Sequence of the target, a DUF3775 domain-containing protein: MAVEENEDGEVDLGISLEVVATVVDLARAVQEAEEAEAGRADDDEELDDDLEDEITEEMLTDYLDELNEEQQVVLIALAWVGRGDHEPEEWAEALKLATERNAAGPASAYLAGMEGLGDLLAEGVAAFGLSVEEVDR

Sequence of the starting design, a 69-residue minibinder: QKSKKKEERRKILLELLEKAEEIYESKGLPEDKPITVEVGGRKFYLNPRFWRALVIYQKFLEEKEEKKQ

Modelled complex:
Amino acid sequence: MAVEENEDGEVDLGISLEVVATVVDLARAVQEAEEAEAGRADDDEELDDDLEDEITEEMLTDYLDELNEEQQVVLIALAWVGRGDHEPEEWAEALKLATERNAAGPASAYLAGMEGLGDLLAEGVAAFGLSVEEVDR
Amino acid sequence: QKSKKKEERRKILLELLEKAEEIYESKGLPEDKPITVEVGGRKFYLNPRFWRALVIYQKFLEEKEEKKQ
Repeated sequence: MAVEENEDGEVDLGISLEVVATVVDLARAVQEAEEAEAGRADDDEELDDDLEDEITEEMLTDYLDELNEEQQVVLIALAWVGRGDHEPEEWAEALKLATERNAAGPASAYLAGMEGLGDLLAEGVAAFGLSVEEVDR
Repeated sequence: QKSKKKEERRKILLELLEKAEEIYESKGLPEDKPITVEVGGRKFYLNPRFWRALVIYQKFLEEKEEKKQ
């Protein structure tokens, strides 16, 4: 099954591009906090990088937990497309598999555990001709 | 204990959000230079992505509270 289009012929993934862009921004903050912790010099003893890392991840997972299941499934499927696991033409199959995956555990934990989630989502929407960079935010 | 650590982390997050909102209202987003802020005797490095995440999360919490009303 191909992806649906709205009345203007534009791709409709079942999630607003603003929500995807929000998740991308949160995920990139998580990635940067993890990278900063890895590169921290020992003389920065007053910076609380471990707590910042935990806080950024909590903000991401809290946001993801408030999305409905359809949105969570779309995000997982987008990340899989961005990772190269599925072509965009396989969208219906990706959604079906993502729905089945959600029975195995929280989408938020799964998504937060994906390395480079922000870039995967950006690549995933780009495969459908959309761009998170064009969202005014 | 895990529950005490989670509660402390949440408290610090809420204080960070309040501080970030104050800075945003007075200066806008930090574009070039990260800002160091102090919350609860701890220092945080507000780089642009972390700061953006705080702003996003603040709006998320406000929208969530409005739905409950």

The site on the target was largely helical and strongly acidic. Its nonpolar residues Leu51, Ile55 and Met59 lay among the carboxylates of Glu52, Glu54, Glu58, Asp62 and Glu66, with a second patch running from Asp25 to Glu32. The binder met this surface with its first helix (including Arg9, Arg10 and Leu13), its second strand (Arg42 to Tyr45), a loop carrying Asn47, and its second helix (Arg49 to Lys64).

All structures and effects on binding described here were computed, not measured. Each variant was made from, and compared with, the best design so far, called the reference.

The complex between the target and the N47S variant was predicted to be tighter than that of the starting design. Asn47 had rested against the target's Glu32, whereas the shorter serine formed a hydrogen bond with it. A well-placed hydroxyl probably suited this carboxylate, even though the binder's Arg49 lost its salt bridge to the same residue. This variant became the reference.

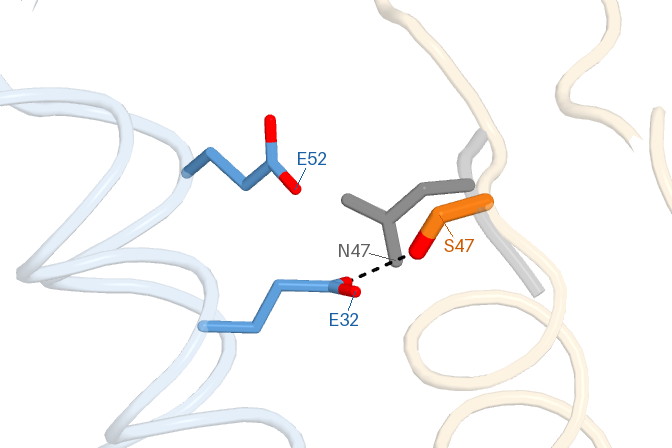
N47S near the target's Glu32 and Glu52, with the old side chain in gray, the new one in orange and target residues in blue. Dashes in these pictures mark polar contacts in a single prediction; some don't hold up in repeat predictions, and the text doesn't count them.

Carrying D32Y, the binder was predicted to bind like the reference. Neither aspartate nor tyrosine at this loop position made lasting contact with the target, which may explain the indifference. The replacement was not kept.

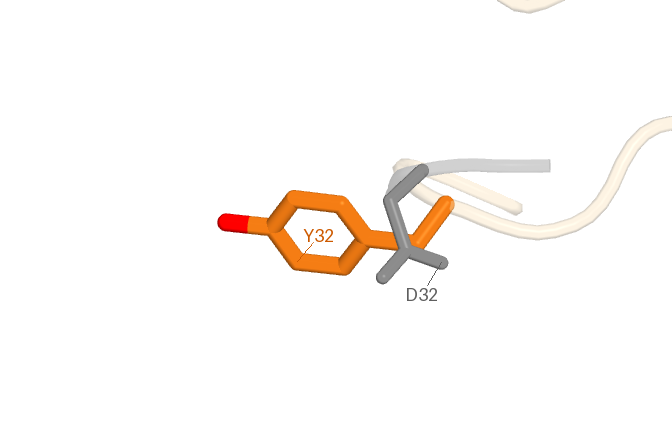
D32Y, with no target residue close enough to be drawn.

Given K33R, the binder was expected to bind no differently. The replacement conserved a positive charge in the same loop, and neither side chain engaged the target steadily. The reference stood.

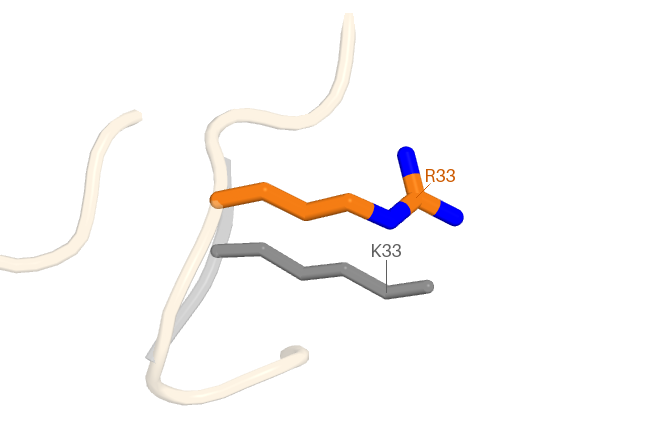
K33R, with no target residue within drawing range.

The binder with S47N/F50R was predicted to bind far less avidly than the reference. No reliable pose emerged, so its contacts could not be read. The pair removed both the serine that bonded to the target's Glu32 and the ring that lay against its Glu52, Ile55, Thr56 and Met59. A charged arginine was plausibly ill suited to that partly nonpolar surface, but its effect was not isolated. The variant was discarded.

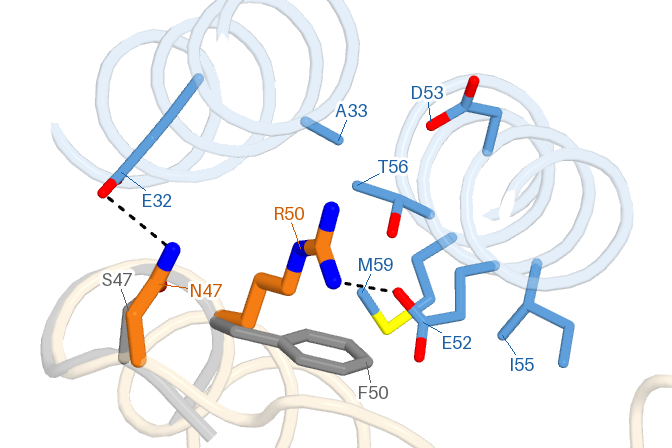
S47N/F50R, with target residues including Glu32, Glu52, Ile55, Thr56 and Met59.

The modelled complex with the R49T variant was about as tight as that of the reference. Arg49 had touched the target's Arg28 and Glu32, placing two positive charges close together. Threonine kept both contacts, added the target's Ala29 and removed the like-charge pairing. That brought no clear gain, and the reference was unchanged.

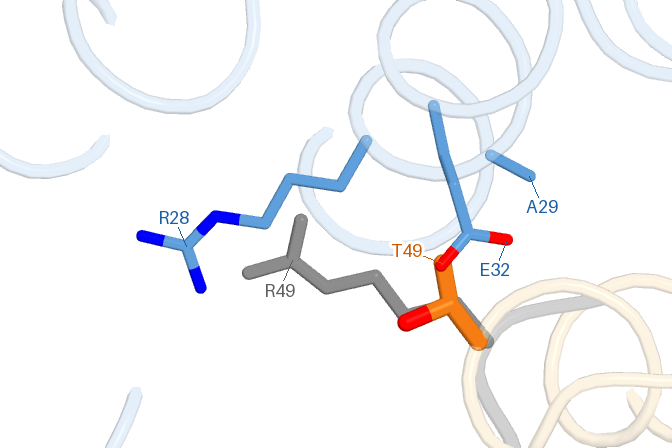
R49T beside the target's Arg28, Ala29 and Glu32.

Carrying R9K/R49T/F50I, the binder was predicted to bind worse than the reference. Arg9 had lain along the target's Leu51, Glu54 and Ile55 and formed salt bridges with Glu54 and Glu58; lysine retained only Leu51 and Glu54. Ile50 abandoned the surface covered by phenylalanine for the target's Ala29. Since R49T alone had been neutral, the other replacements were the likelier causes. None was kept.

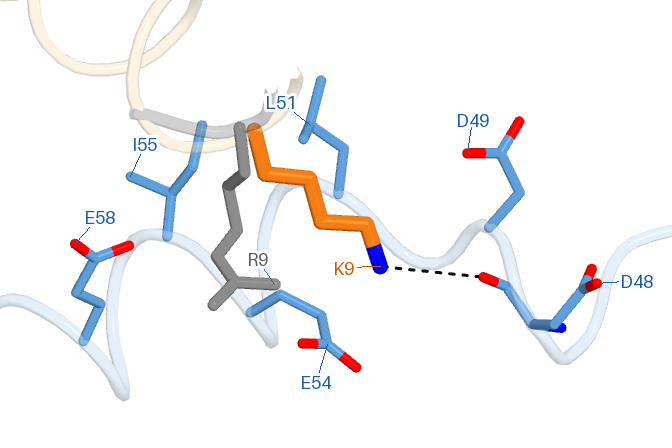
R9K, with target residues including Leu51, Glu54, Ile55 and Glu58.

Given L13M/F50N, the binder was expected to bind far worse, and the variant was dropped. Met13 preserved the leucine's contacts with the target's Ile55 and Met59, but the small, polar Asn50 only grazed its surroundings. The binder's Arg10 also lost its salt bridge to the target's Glu58. The contacts suggested that the missing ring was the main problem.

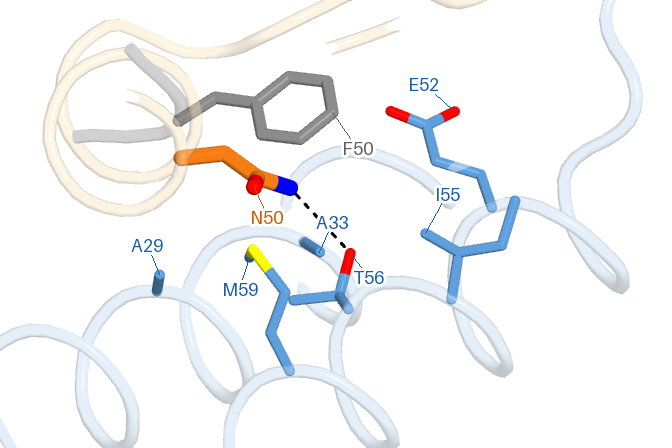
F50N, with target residues including Glu52, Ile55, Thr56 and Met59.

The binder with R9K/A53L was predicted to bind far less avidly than the reference, which was retained. Lys9 merely brushed the target's Glu54 and Glu58. Leu53 pressed against the target's Asp25, Leu26 and Ala29, where alanine had made only light contact. Meanwhile the binder lost the salt bridges from Arg10 to Glu58 and Arg42 to Asp48, and the Ser47 hydrogen bond. The extra bulk may have pushed the partners out of register.

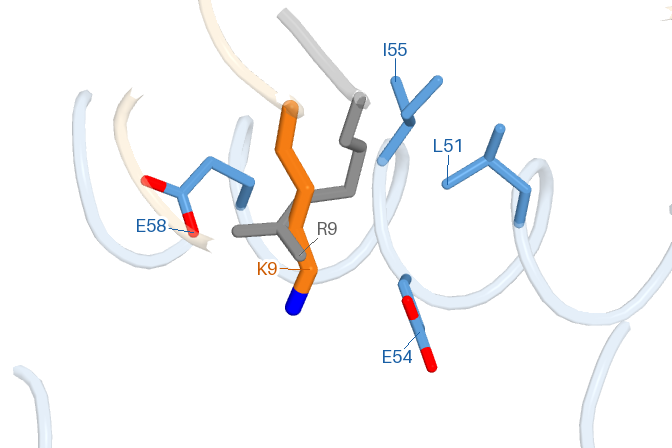
R9K beside the target's Leu51, Glu54, Ile55 and Glu58.

The complex with the R9K/D32Y/F50I variant was computed to be looser than that of the reference. Lys9 again lacked the contacts with the target's Ile55 and Glu58, Ile50 only skimmed its Ala29 and Glu32, and Tyr32 stayed clear. This reinforced the case against R9K and F50I together without separating them, and the variant was set aside.

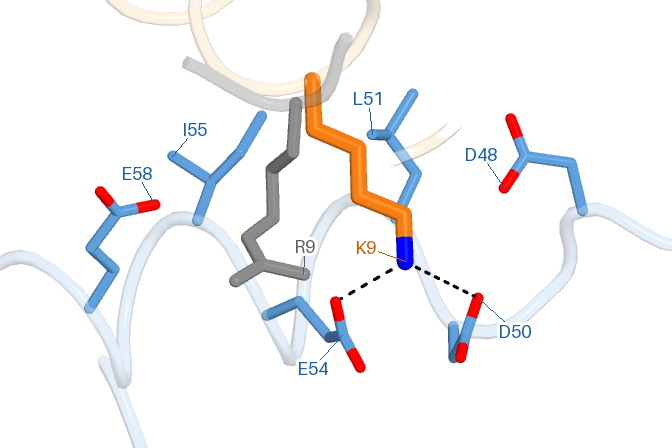
R9K, with target residues including Asp48, Leu51, Glu54 and Glu58.

Carrying Y57W, the binder was predicted to bind far worse than the reference. Tyr57 had lain against the target's Met59 and Asp62 and hydrogen-bonded to the latter. Tryptophan, larger and without the hydroxyl, kept only Met59. The binder's Lys6 gained a salt bridge to Asp62, but Arg9 left Leu51 and Arg10 left Glu58. Tyrosine seemed to offer both the appropriate size and a well-placed donor, and it stayed.

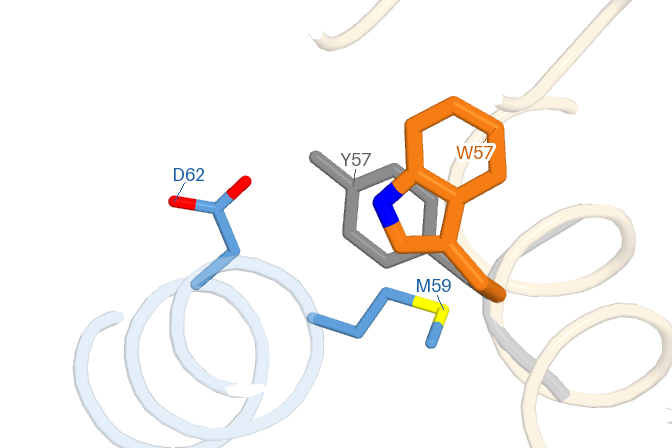
Y57W beside the target's Met59 and Asp62.

Given R49D/F60W, the binder was expected to bind no differently. Asp49 traded proximity to the target's Arg28 for another like-charge pairing, with Glu32. Trp60 covered the target's Asp62, Tyr63 and Glu66 just as phenylalanine had. Both positions appeared tolerant of these replacements, although opposing effects could have cancelled. Neither was adopted.

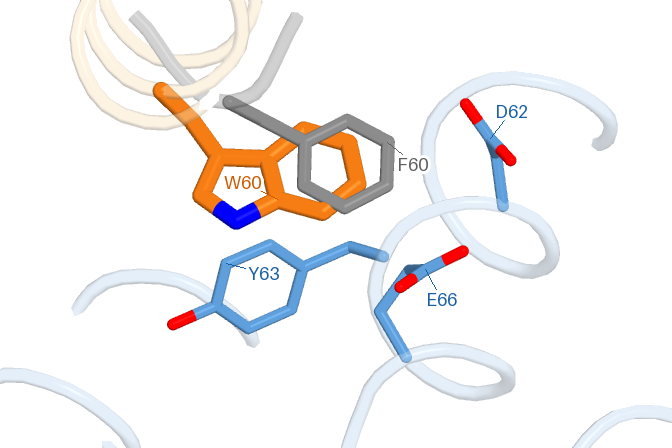
F60W against the target's Asp62, Tyr63 and Glu66.

The binder with Q1S/S3P/E62R was predicted to bind more avidly than the reference. None of these positions touched the target steadily before or after, so the contacts did not explain the gain. Proline can favor the start of a helix, and E62R made the binder more positive toward an acidic partner, but both explanations were conjecture. All three replacements entered the reference.

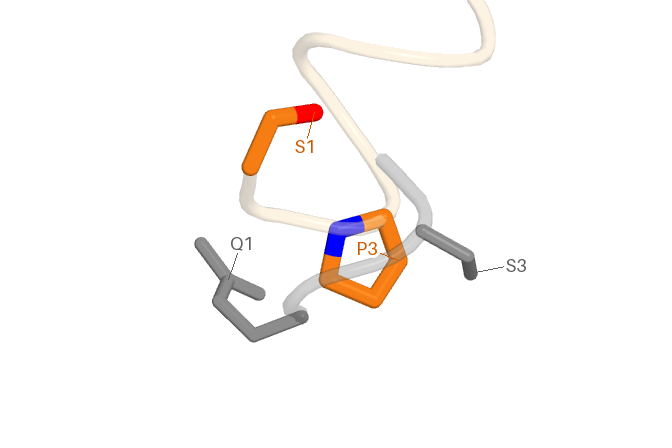
Q1S and S3P, with the old binder laid onto the new pose and no target residue near enough to be drawn.

The modelled complex with the R9Y/R49W variant was looser than that of the reference. Tyr9 still touched the target's Leu51 and Glu54 but, being uncharged, could form no salt bridges. Trp49 spread across the target's Asp25, Arg28, Ala29 and Glu32, while the binder's Ser47 lost its hydrogen bond and Phe50 lost the target's Met59. Either the missing charge or the added bulk could have been responsible, and the pair was rejected.

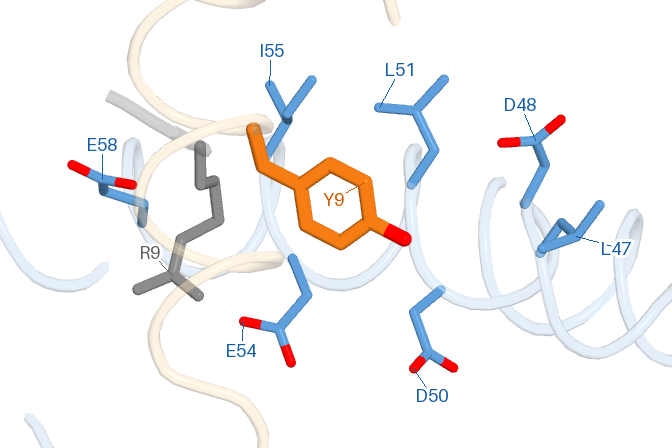
R9Y, with target residues including Leu51, Glu54, Ile55 and Glu58.

Carrying L16F/K43E/S47N, the binder was predicted to bind far worse than the reference, which stood. Phe16 made firmer contact with the target's Ile55 than leucine had. However, Lys43 had touched the target's Glu46 and formed a backbone hydrogen bond with Asp48, and Glu43 did neither, perhaps repelled by that acidic loop. Asn47 gave up the hydrogen bond to the target's Glu32, and the binder's Arg10 lost its salt bridges.

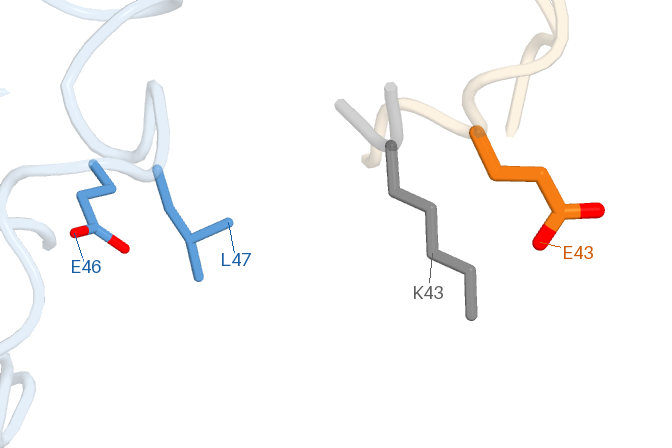
K43E near the target's Glu46 and Leu47.

Given L13I/L54F/F60V, the binder was expected to bind far worse. Leu13 and Leu54 had both rested on the target's Met59; Ile13 moved to Ile55 and Glu58, and Phe54 scarcely reached the methionine. Val60 kept the target's Tyr63 but lost Asp62 and Glu66. The whole pose shifted, suggesting that shape mattered even among nonpolar side chains. The variant was discarded.

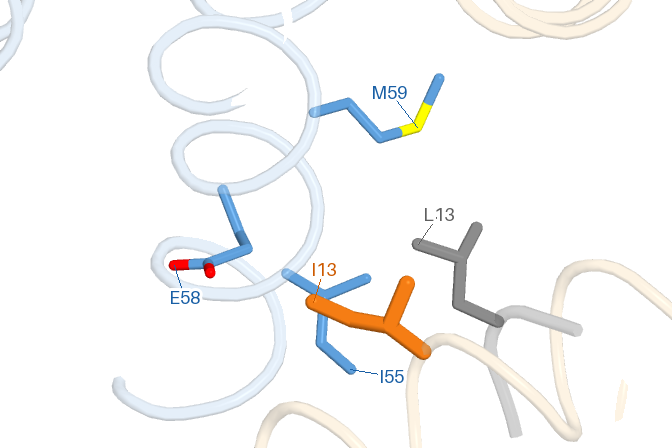
L13I beside the target's Ile55, Glu58 and Met59.

The binder with L13M/R52K was predicted to bind less avidly than the reference. Met13 exchanged the target's Met59 for Ile55 and Glu58. Lys52 gained a salt bridge to the target's Asp25 and, like the arginine before it, lay near the target's Arg137. The new salt bridge did not deliver a net gain, though the contacts left the cause of the decline unclear. Neither replacement was kept.

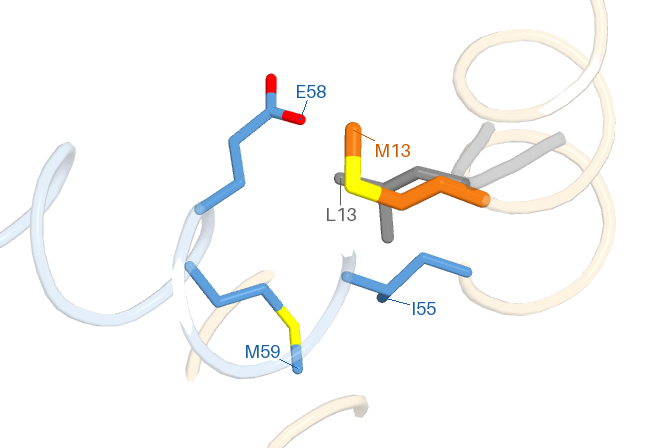
L13M beside the target's Ile55, Glu58 and Met59.

The complex with the L17A/R49T variant was predicted to be tighter than that of the reference. Position 17 made no lasting target contact as either residue, while Thr49 again added the target's Ala29 and relieved the like-charge pairing with Arg28. The binder's Leu13 gained contact with Glu58 and Lys64 a salt bridge to Asp62, although Ile12 and Ile56 left the target's Leu51 and Leu26, respectively. R49T had been neutral on an earlier reference, so Ala17 may have helped the helices settle, but it was not tested alone. This variant became the reference.

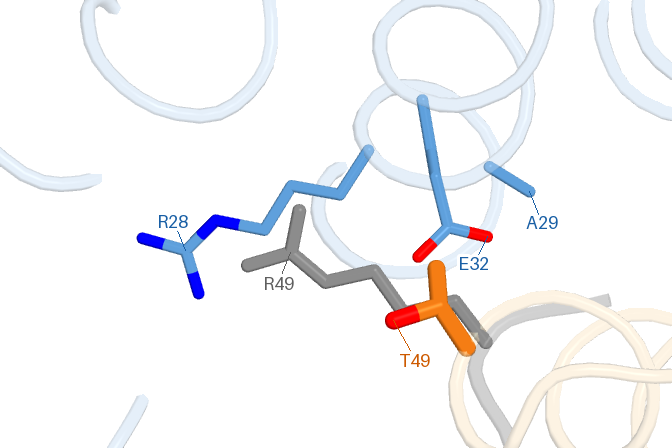
R49T against the target's Arg28, Ala29 and Glu32.

Carrying Y57Q/F60L, the binder was predicted to bind far worse than the reference. Gln57 kept the target's Met59 but lost Asp62 and the hydrogen bond, while Leu60 touched only the target's Tyr63. The salt bridges from the binder's Arg10 to Glu58 and Lys64 to Asp62 also disappeared. Smaller side chains apparently could not cover the surface spanned by the two rings, and the pair was rejected.

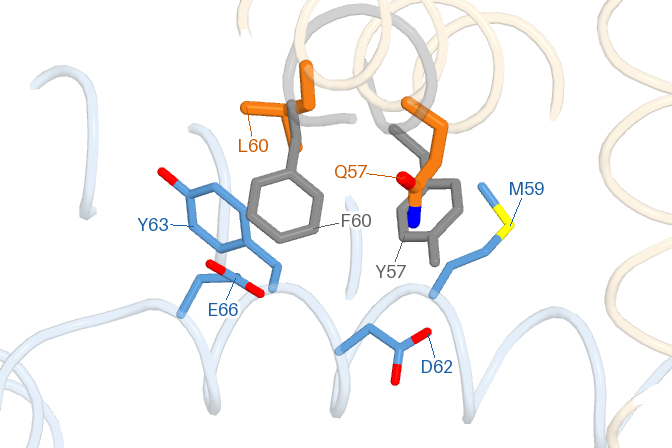
Y57Q/F60L near the target's Met59, Asp62, Tyr63 and Glu66.

The best design overall therefore carried Q1S/S3P/L17A/N47S/R49T/E62R. It was predicted to bind far better than the starting design, through a confidently modelled interface.

Sequence of the final design: SKPKKKEERRKILLELAEKAEEIYESKGLPEDKPITVEVGGRKFYLSPTFWRALVIYQKFLREKEEKKQ

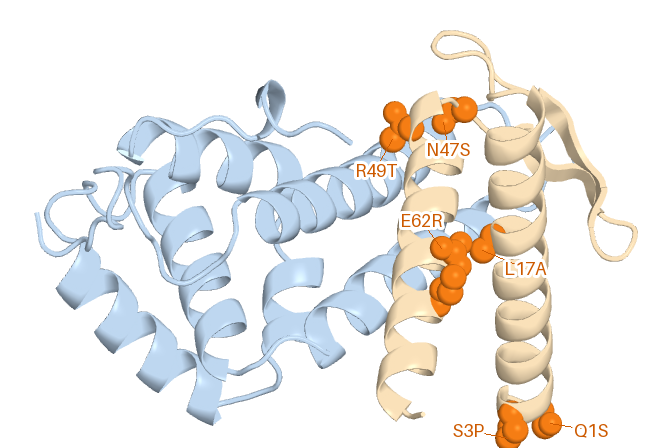
The final complex, with the target in pale blue, the binder in pale orange and side chains that differ from the start as orange spheres.

The predictions favored a binder that covered the target's Ile55 and Met59 with nonpolar side chains and met the surrounding acids with positive charges or hydroxyls. Leu13, Phe50 and Leu54 supplied the cover. Arg9, Arg10, Arg42 and Lys64 paired with the target's Asp48, Glu54, Glu58, Asp62 and Glu66. The clearest preferences, each tested alone, were serine over asparagine at binder position 47, facing Glu32, and tyrosine over tryptophan at 57, facing Asp62. Position 60 appeared to need an aromatic ring against the target's Tyr63, whereas 49 was more permissive and accepted a small, neutral threonine.

The predictions argued against replacing Arg9, Leu13 or Phe50, shrinking position 60, enlarging Ala53, or placing an acid at 43 beside the target's acidic loop. These cautions all came from combined replacements, so they were less certain for any single position.